# Fitting a helical minibinder to a fly TPR protein

How does a small protein cover exposed leucines and aromatic rings while accommodating the charged residues beside them? Burying hydrocarbon is generally favorable, but taking water away from a charge carries a cost. That is the problem posed by this site on tetratricopeptide repeat protein 36 homolog from Drosophila melanogaster.

Target sequence: MPQANLTLSPHDQQVLDSIFNPLELSSLQTNNLIPAESDLKDEEPDTQAIKASRELELKAIALSESGELDGALELFQQSLNLAQRASVLNNRAQTLRLAKRDEEALDDLNKALELANDQQTRTKCHAHCQRGVLYRKLDNLEAARADFEAAAQLGSKFAREQLVEINPYAALCNQMLRQAFDQLK

Starting three-helix binder: SNEAAGKYLFKQLFNQVFKEIKKHMNDPGVPVAATLEEVKETIGDTIDQVVEELDDDDDVPFVLSPETMKNIMKQVKQMVEFLLLEMKKRRAQ

The predicted pose of the binder on its target:
């Protein structure tokens, strides 16, 4: 078998990069249309029920961050009993994932995304990221990509990184190269 | 959908870029840089054509996500690298 240095010269590599680096950074128009993650917000009515629910939600989050997962889940349920809110379901799903209760987390995320409206973009973005991670863990890459696409449209850098890792064109490219290489004989 | 449009764009890019590089595969008189300039033009022309084919009759432009474009261009770049190395191999005889 021939022994070959199968790399491009530094000059040829530089020319190749000069063509593709701008193309990889450009979209046809989407880079200019995607909001920044800092623009994510959750706007909710300022009712007494929602205020009370949010106070319990914040306490539950603090317990979850300290590792008190069972206590956090109890407070999340009390928070939901006061007002059924997408934010609470999303944050409970995160705690359920930490507790390795992925099926319950998925159910909460499904409900959160049904309840969240266009004024709750922070919750929607985070819920899509969480559900995408769960689908990826289940090897459901089509559903995972769909969730990461939704989160990326909302500005999630994490989701954009996930979409690059789950590149659907690599296998197609390899298949087409094998077919095309036969044509070069 | 974004996935279906992305697959269509990738296939069109693959076919047109492969055809362009194939023209020069056995021609040592054409520098690699000249081949790459033709590949660059071919990529731009192909993207423009696909956008026109998939656009609605509205003024709203056809748009793929930046992540889809990045994934497509990454694979096209890898295909071009592979073909350029094959071209150099054949010219070295």
């Amino acid at each position: 078998m021939p022994q070959a240095n199968l790399t491009l010269s530094p000059h040829d590599q530089q020319v190749l990069d000069s063509i593709f680096n701008p193309l990889e950074l450009s979209s046809l128009q989407t880079n200019n249309l995607i909001p920044a993650e800092s623009d994510l917000k959750d706007e909710e009515p300022d009712t007494q029920a929602i205020k009370a629910s949010r106070e319990l939600e914040l306490k539950a989050i603090a317990l979850s961050e300290s590792g008190e997962l069972d206590g956090a889940l109890e407070l999340f349920q009390q928070s939901l009993n006061l007002a059924q809110r997408a934010s609470v379901l999303n944050n409970r799903a995160q705690t359920l994932r930490l507790a390795k209760r992925d099926e319950e987390a998925l159910d909460d995320l499904n409900k959160a995304l049904e309840l969240a409206n266009d004024q709750q973009t922070r919750t929607k973005c985070h819920a899509h990221c969480q559900r995408g991670v769960l689908y990826r863990k289940l090897d459901n890459l089509e559903a995972a990509r769909a969730d990461f696409e939704a989160a990326a449209q909302l500005g999630s850098k994490f989701a954009r990184e996930q979409l690059v890792e789950i590149n659907p064109y690599a296998a197609l490219c390899n298949q087409m190269l094998r077919q095309a290489f036969d044509q070069l004989k | 959908s974004n996935e279906a449009a992305g697959k269509y764009l990738f296939k069109q890019l693959f076919n047109q870029v492969f055809k362009e590089i194939k023209k020069h595969m056995n021609d040592p008189g054409v520098p690699v840089a000249a081949t790459l300039e033709e590949v660059k033009e071919t990529i731009g022309d192909t993207i423009d054509q696909v956008v026109e084919e998939l656009d609605d009759d509205d003024d709203v432009p056809f748009v793929l996500s930046p992540e889809t474009m990045k994934n497509i261009m990454k694979q096209v770049k890898q295909m071009v690298e592979f073909l350029l190395l094959e071209m150099k191999k054949r010219r070295a005889q």

However reasonable they look, all structures and binding effects here are computed, not measured. Each mutant is compared with its parent, the best design up to that point.

## p.Phe10Met

Can methionine stand in for a ring in the binder's first helix? With p.Phe10Met, computed binding goes down. Binder Phe10 lies against target Tyr169, Leu172, Cys173 and Met176, whereas methionine lets go of Met176. Both side chains are hydrophobic, so the broad, rigid ring probably covers this helical surface better than a flexible chain. The parent stays.

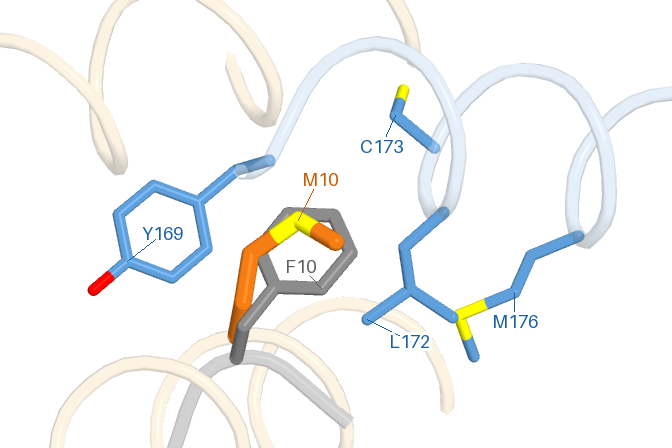
The p.Phe10Met site, with the old side chain gray, the new one orange, and target Tyr169, Leu172, Cys173 and Met176 blue. Here and below, any dashes link polar atoms that lie close in one sampled model; some don't hold up in repeat predictions, and the text doesn't count them.

## p.Gly6Leu and p.Val32Asn

What happens when p.Gly6Leu in the first helix joins p.Val32Asn in the second? The pair is a predicted loss and is dropped. Binder position 6 only grazes target Tyr169, before and after. Binder Asn32 keeps valine's contact with target Asp12 and adds a hydrogen bond, but contacts with target Leu23, Leu177 and Leu184 are lost elsewhere. The new bond may not repay the cost of dehydrating its partners, although neither mutation can be blamed alone.

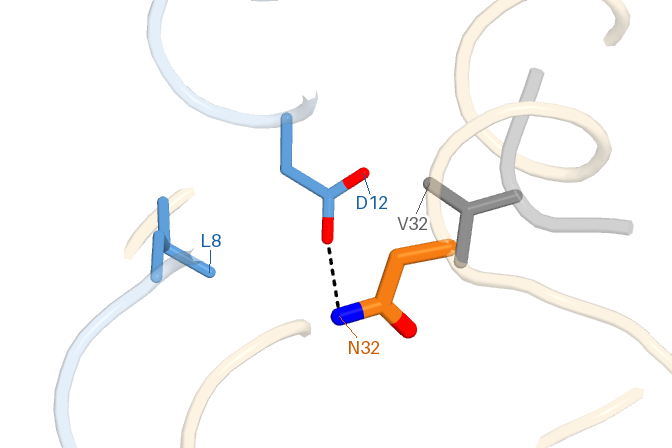
The p.Val32Asn site beside target Leu8 and Asp12.

## p.Pro61Thr and p.Val76Tyr

How does a loop mutation, p.Pro61Thr, fare together with p.Val76Tyr in the third helix? This mutant is a poorer predicted binder, so the parent remains. Binder position 61 has no lasting target contact in either form, and Tyr76 meets target Phe20 just as valine does. Tyrosine may be too bulky, or losing proline may loosen the loop; the contacts do not decide.

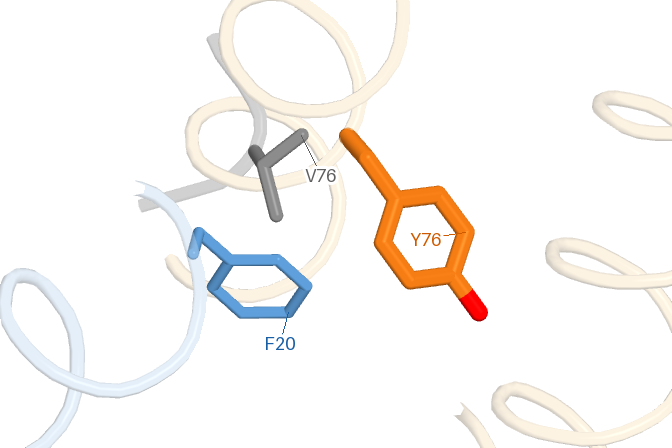
The p.Val76Tyr site with target Phe20.

## p.Gln75Val

Does trading an amide for hydrocarbon matter at position 75 of the binder's third helix? Computed binding is about the same with p.Gln75Val, which is not kept. Glutamine and valine both rest on target Tyr169, Ala170 and Cys173, suggesting that this contact does not depend on the amide.

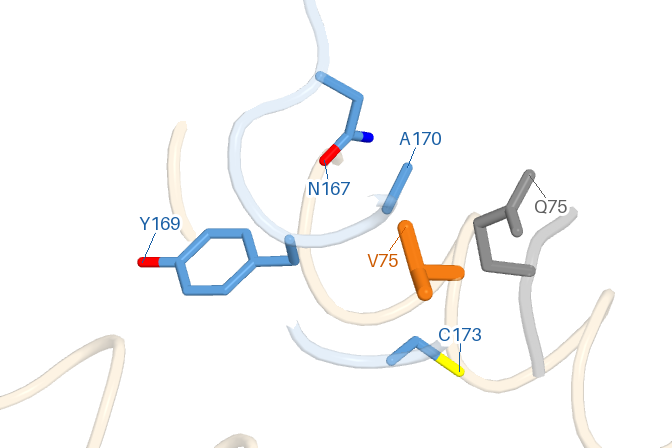
The p.Gln75Val site among target Asn167, Tyr169, Ala170 and Cys173.

## p.Val32Lys

What does a positive charge do in the second helix? The mutation p.Val32Lys is computed to be slightly unfavorable and is set aside. Binder Val32 touches target Asp12, but lysine forms no salt bridge there and lies against target Leu6 and Leu8 instead. The binder shifts, and its Leu36 leaves target Val15 and Ile19. Compact valine may help seat this helix.

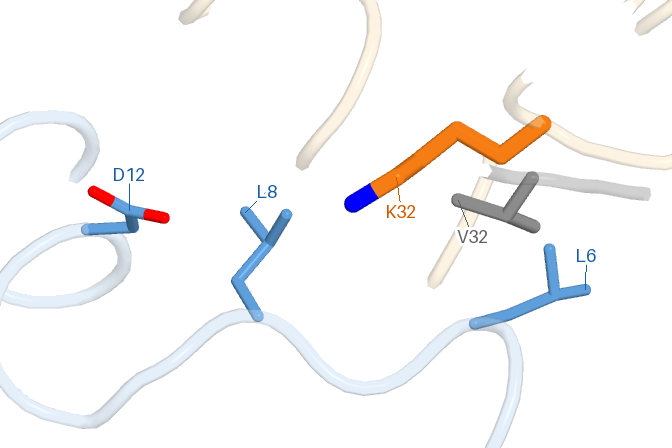
The p.Val32Lys site with target Leu6, Leu8 and Asp12.

## p.Asn71Asp and p.Gln75Glu

What if two amides in the third helix become acids, through p.Asn71Asp and p.Gln75Glu? Computed binding goes down, and the pair is discarded. Binder Asn71 hydrogen-bonds to the backbone of target Leu163, while Asp71 bonds through its own backbone to target Asn167. Binder Glu75 also bonds to Asn167 and still lies on target Tyr169, Ala170 and Cys173. Acids a turn apart may repel each other, or a charge may be costly to bury, but this mutant cannot separate the two mutations.

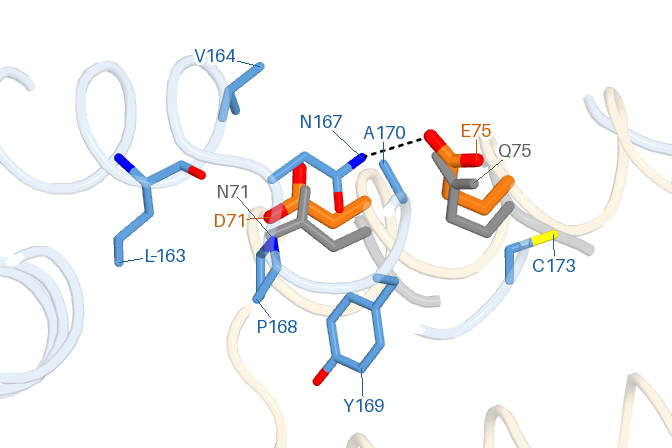
The p.Asn71Asp and p.Gln75Glu sites, with target residues including Leu163, Asn167, Tyr169 and Cys173.

## p.Pro66Glu and p.Gln75Asn

How does the third helix respond to p.Pro66Glu with p.Gln75Asn? Predicted binding hardly moves, and the parent is retained. Binder Pro66 touches target Thr30, Asn31 and Ile34, whereas glutamate touches Leu28 and Asn31. The binder's shorter Asn75 keeps target Tyr169 and Cys173 but misses Ala170. Both mutations seem tolerated, unless their effects cancel.

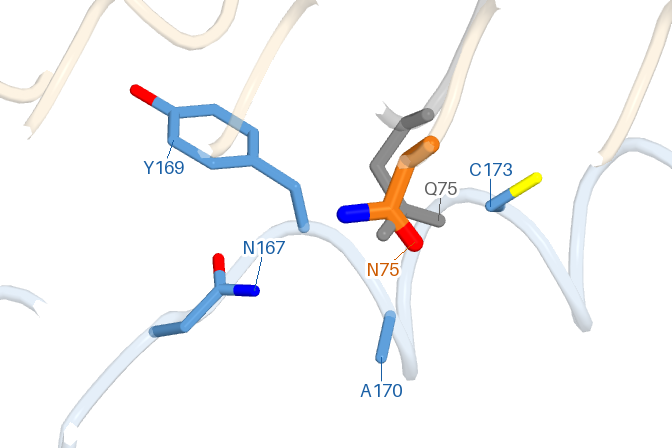
The p.Gln75Asn site with target Asn167, Tyr169, Ala170 and Cys173.

## p.Asn2Ser

Does shortening a polar side chain at the start of the first helix make a difference? The mutation p.Asn2Ser is computed to be roughly neutral and is not adopted. Binder Asn2 hydrogen-bonds to target Glu149, while serine finds no consistent partner. Such a bond at a helix tip may be worth little because water can replace it.

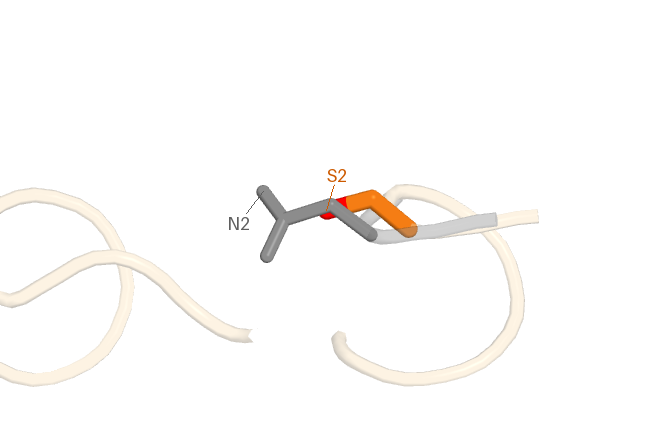
The p.Asn2Ser site, with the old binder laid onto the new pose and no target residue near enough to draw.

## p.Val51Phe and p.Glu67Phe

What do rings in the second and third helices, from p.Val51Phe and p.Glu67Phe, bring? Computed binding stays about level, so neither is kept. Binder position 51 remains off the interface. Binder Phe67 gives up glutamate's salt bridge to target Arg160, still touches that residue and Leu163, and also reaches target Thr30, Ile34 and Ala152. The wider coverage may merely offset the lost charge pair and contacts lost farther along the helix.

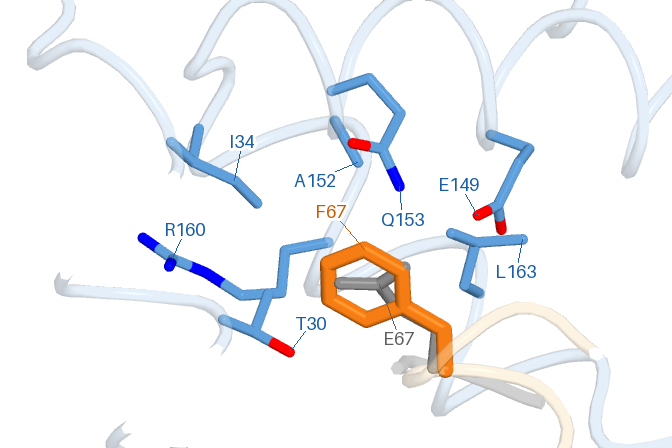
The p.Glu67Phe site, with target residues including Thr30, Ile34, Ala152, Arg160 and Leu163.

## p.Asn71Thr

Can a hydroxyl replace the amide at binder position 71? There is no clear predicted gain or loss from p.Asn71Thr, and the parent stands. Threonine stays against target Asn167 and Tyr169 without asparagine's hydrogen bond to the target Leu163 backbone, so that bond appears dispensable.

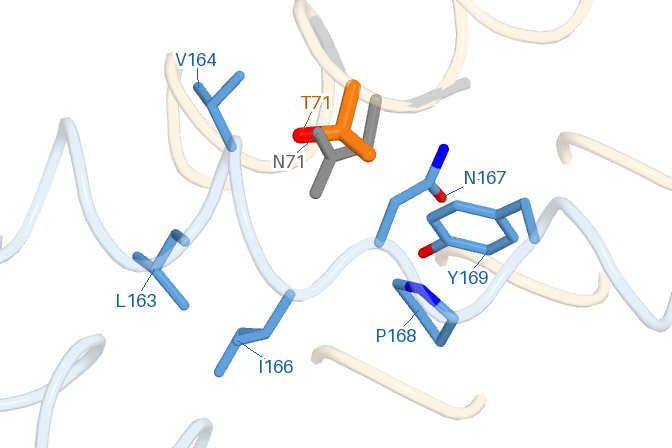
The p.Asn71Thr site, with target residues including Leu163, Asn167 and Tyr169.

## p.Asn71Asp

And what does p.Asn71Asp do by itself? Computed binding goes up, and this mutant becomes the parent. Binder Asp71 exchanges the bond to target Leu163 for one from its own backbone to target Asn167, and settles against Pro168 and Tyr169. Binder Gln78 also gains contact with target Val164. Since uncharged threonine makes little difference, the charge may be what helps, perhaps by attracting nearby target Arg145.

The earlier double mutant now reads differently: with Asp71 present, p.Gln75Glu turns a predicted gain into a loss.

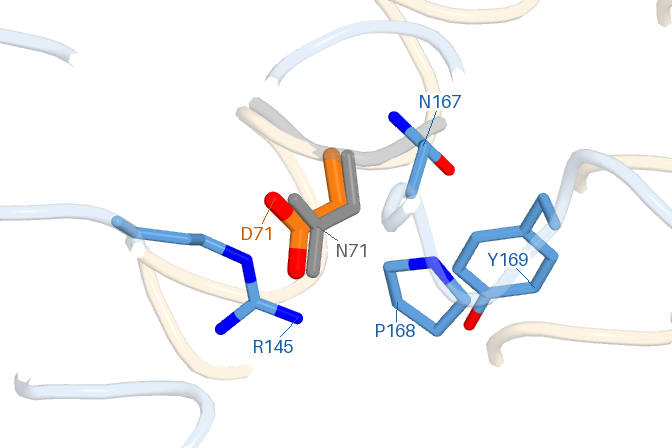
The p.Asn71Asp site with target Arg145, Asn167, Pro168 and Tyr169, the old binder laid onto the new pose.

## p.Lys74Gln

What follows from removing a positive charge one turn along, with p.Lys74Gln? Predicted binding is essentially unchanged, leaving the parent in place. Binder Lys74 forms a salt bridge with target Glu149, and glutamine hydrogen-bonds to the same residue. A neutral polar partner apparently serves about as well.

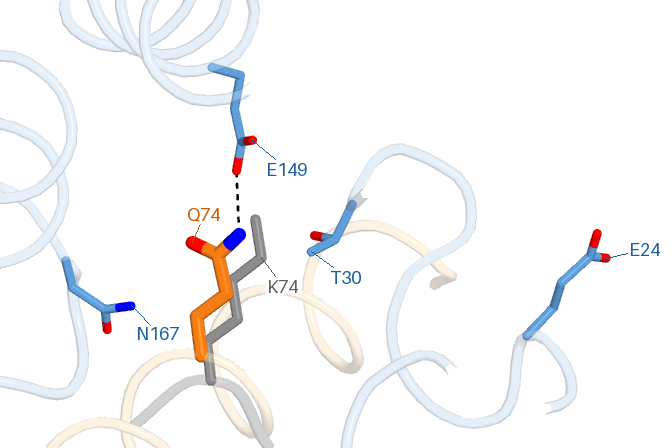
The p.Lys74Gln site with target Glu24, Thr30, Glu149 and Asn167.

## p.Phe14Ile

Is a branched hydrocarbon equivalent to a ring at position 14 of the binder's first helix? The mutation p.Phe14Ile is computed to be unfavorable and is dropped. Binder Phe14 spans target Cys173, Met176, Leu177 and Ala180, but isoleucine reaches only Met176, and neighboring binder Phe10 loses its own contact with that methionine. As at position 10, reach and shape seem to matter beyond hydrophobicity.

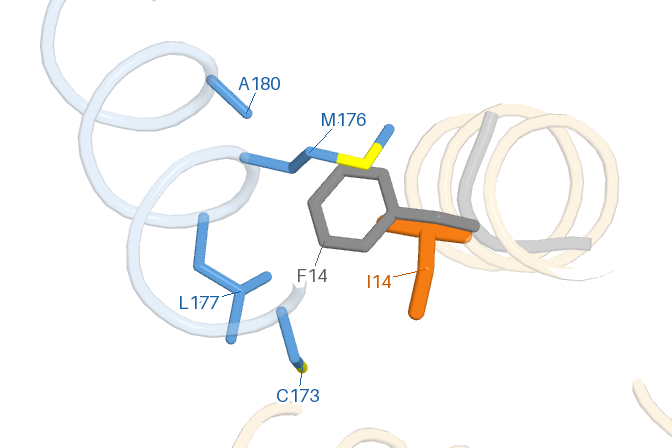
The p.Phe14Ile site with target Cys173, Met176, Leu177 and Ala180.

## p.Glu37Leu and p.Lys74Gln

What if p.Lys74Gln comes with p.Glu37Leu in the second helix? The result is a slight predicted gain, and both pass into the new parent. Binder position 37 makes no sustained target contact as either residue. Binder Gln74 loses lysine's salt bridge to target Glu149 and only brushes Asn167. Elsewhere, binder Val80 gains contact with target Phe20, and binder Lys22 with target Leu184. Because p.Lys74Gln alone is neutral, leucine or the combination may act indirectly, though the local contacts do not explain how.

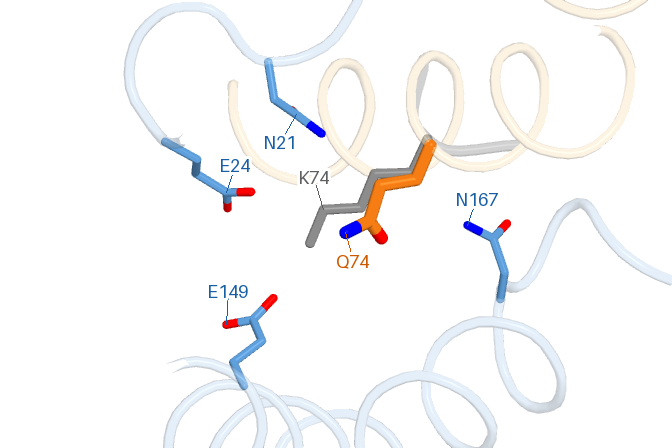
The p.Lys74Gln site with target Asn21, Glu24, Glu149 and Asn167.

## p.Lys77Arg and p.Gln78His

How do the adjacent third-helix mutations p.Lys77Arg and p.Gln78His fare? This mutant is a better predicted binder, and both are carried forward. Like lysine, binder Arg77 lies along target Leu16 and Phe20 and forms a salt bridge with Asp17. Binder His78 keeps glutamine's contact with target Val164, whose backbone gains a hydrogen bond from binder Gln75. The flat guanidinium and imidazole groups may fit much the same partners more snugly, but neither can be credited alone.

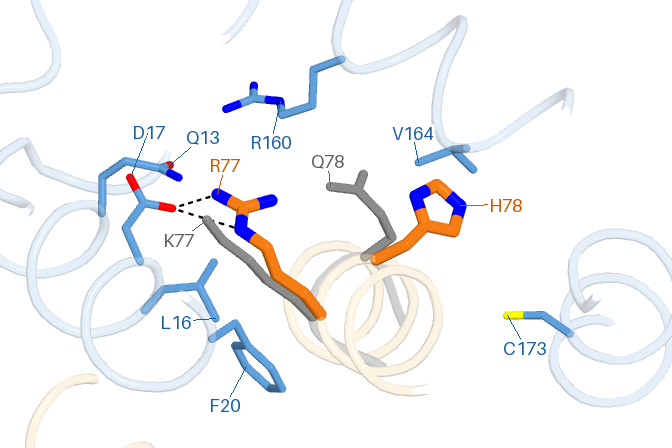
The p.Lys77Arg and p.Gln78His sites, with target residues including Leu16, Asp17, Phe20 and Val164.

## What this target wants

The best design overall carries p.Glu37Leu, p.Asn71Asp, p.Lys74Gln, p.Lys77Arg and p.Gln78His. It is a far better predicted binder than the start, with an interface modelled at moderate confidence.

Its sequence: SNEAAGKYLFKQLFNQVFKEIKKHMNDPGVPVAATLLEVKETIGDTIDQVVEELDDDDDVPFVLSPETMKDIMQQVRHMVEFLLLEMKKRRAQ

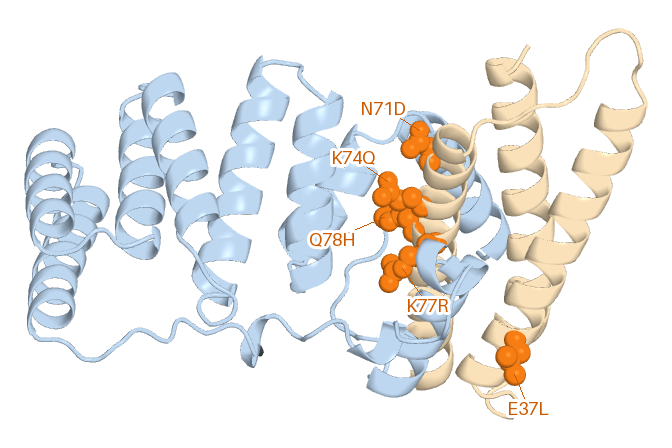
The whole final complex, with the target pale blue, the binder pale orange, and side chains that differ from the start as orange spheres.

The predictions favor phenylalanine at binder positions 10 and 14, covering the target helix from Tyr169 to Ala180. The target's other hydrophobic patch, around Leu16, Ile19 and Phe20, is met by binder Leu36, Ile43, Val76 and Val80, with compact Val32 at its edge. Among polar residues, they favor binder Asp71, which pairs with target Arg145 in the final model, and binder Arg77 together with His78, facing target Asp17 and Val164 respectively.

Binder positions 2, 66, 67 and 74 appear more forgiving, and position 75 accepts the uncharged residues tried. The predictions argue against replacing the rings with methionine at 10 or isoleucine at 14, against glutamate at 75 beside Asp71 and, mildly, against lysine at 32. Asparagine at 32 and tyrosine at 76 also merit caution, although each is tested only alongside another mutation.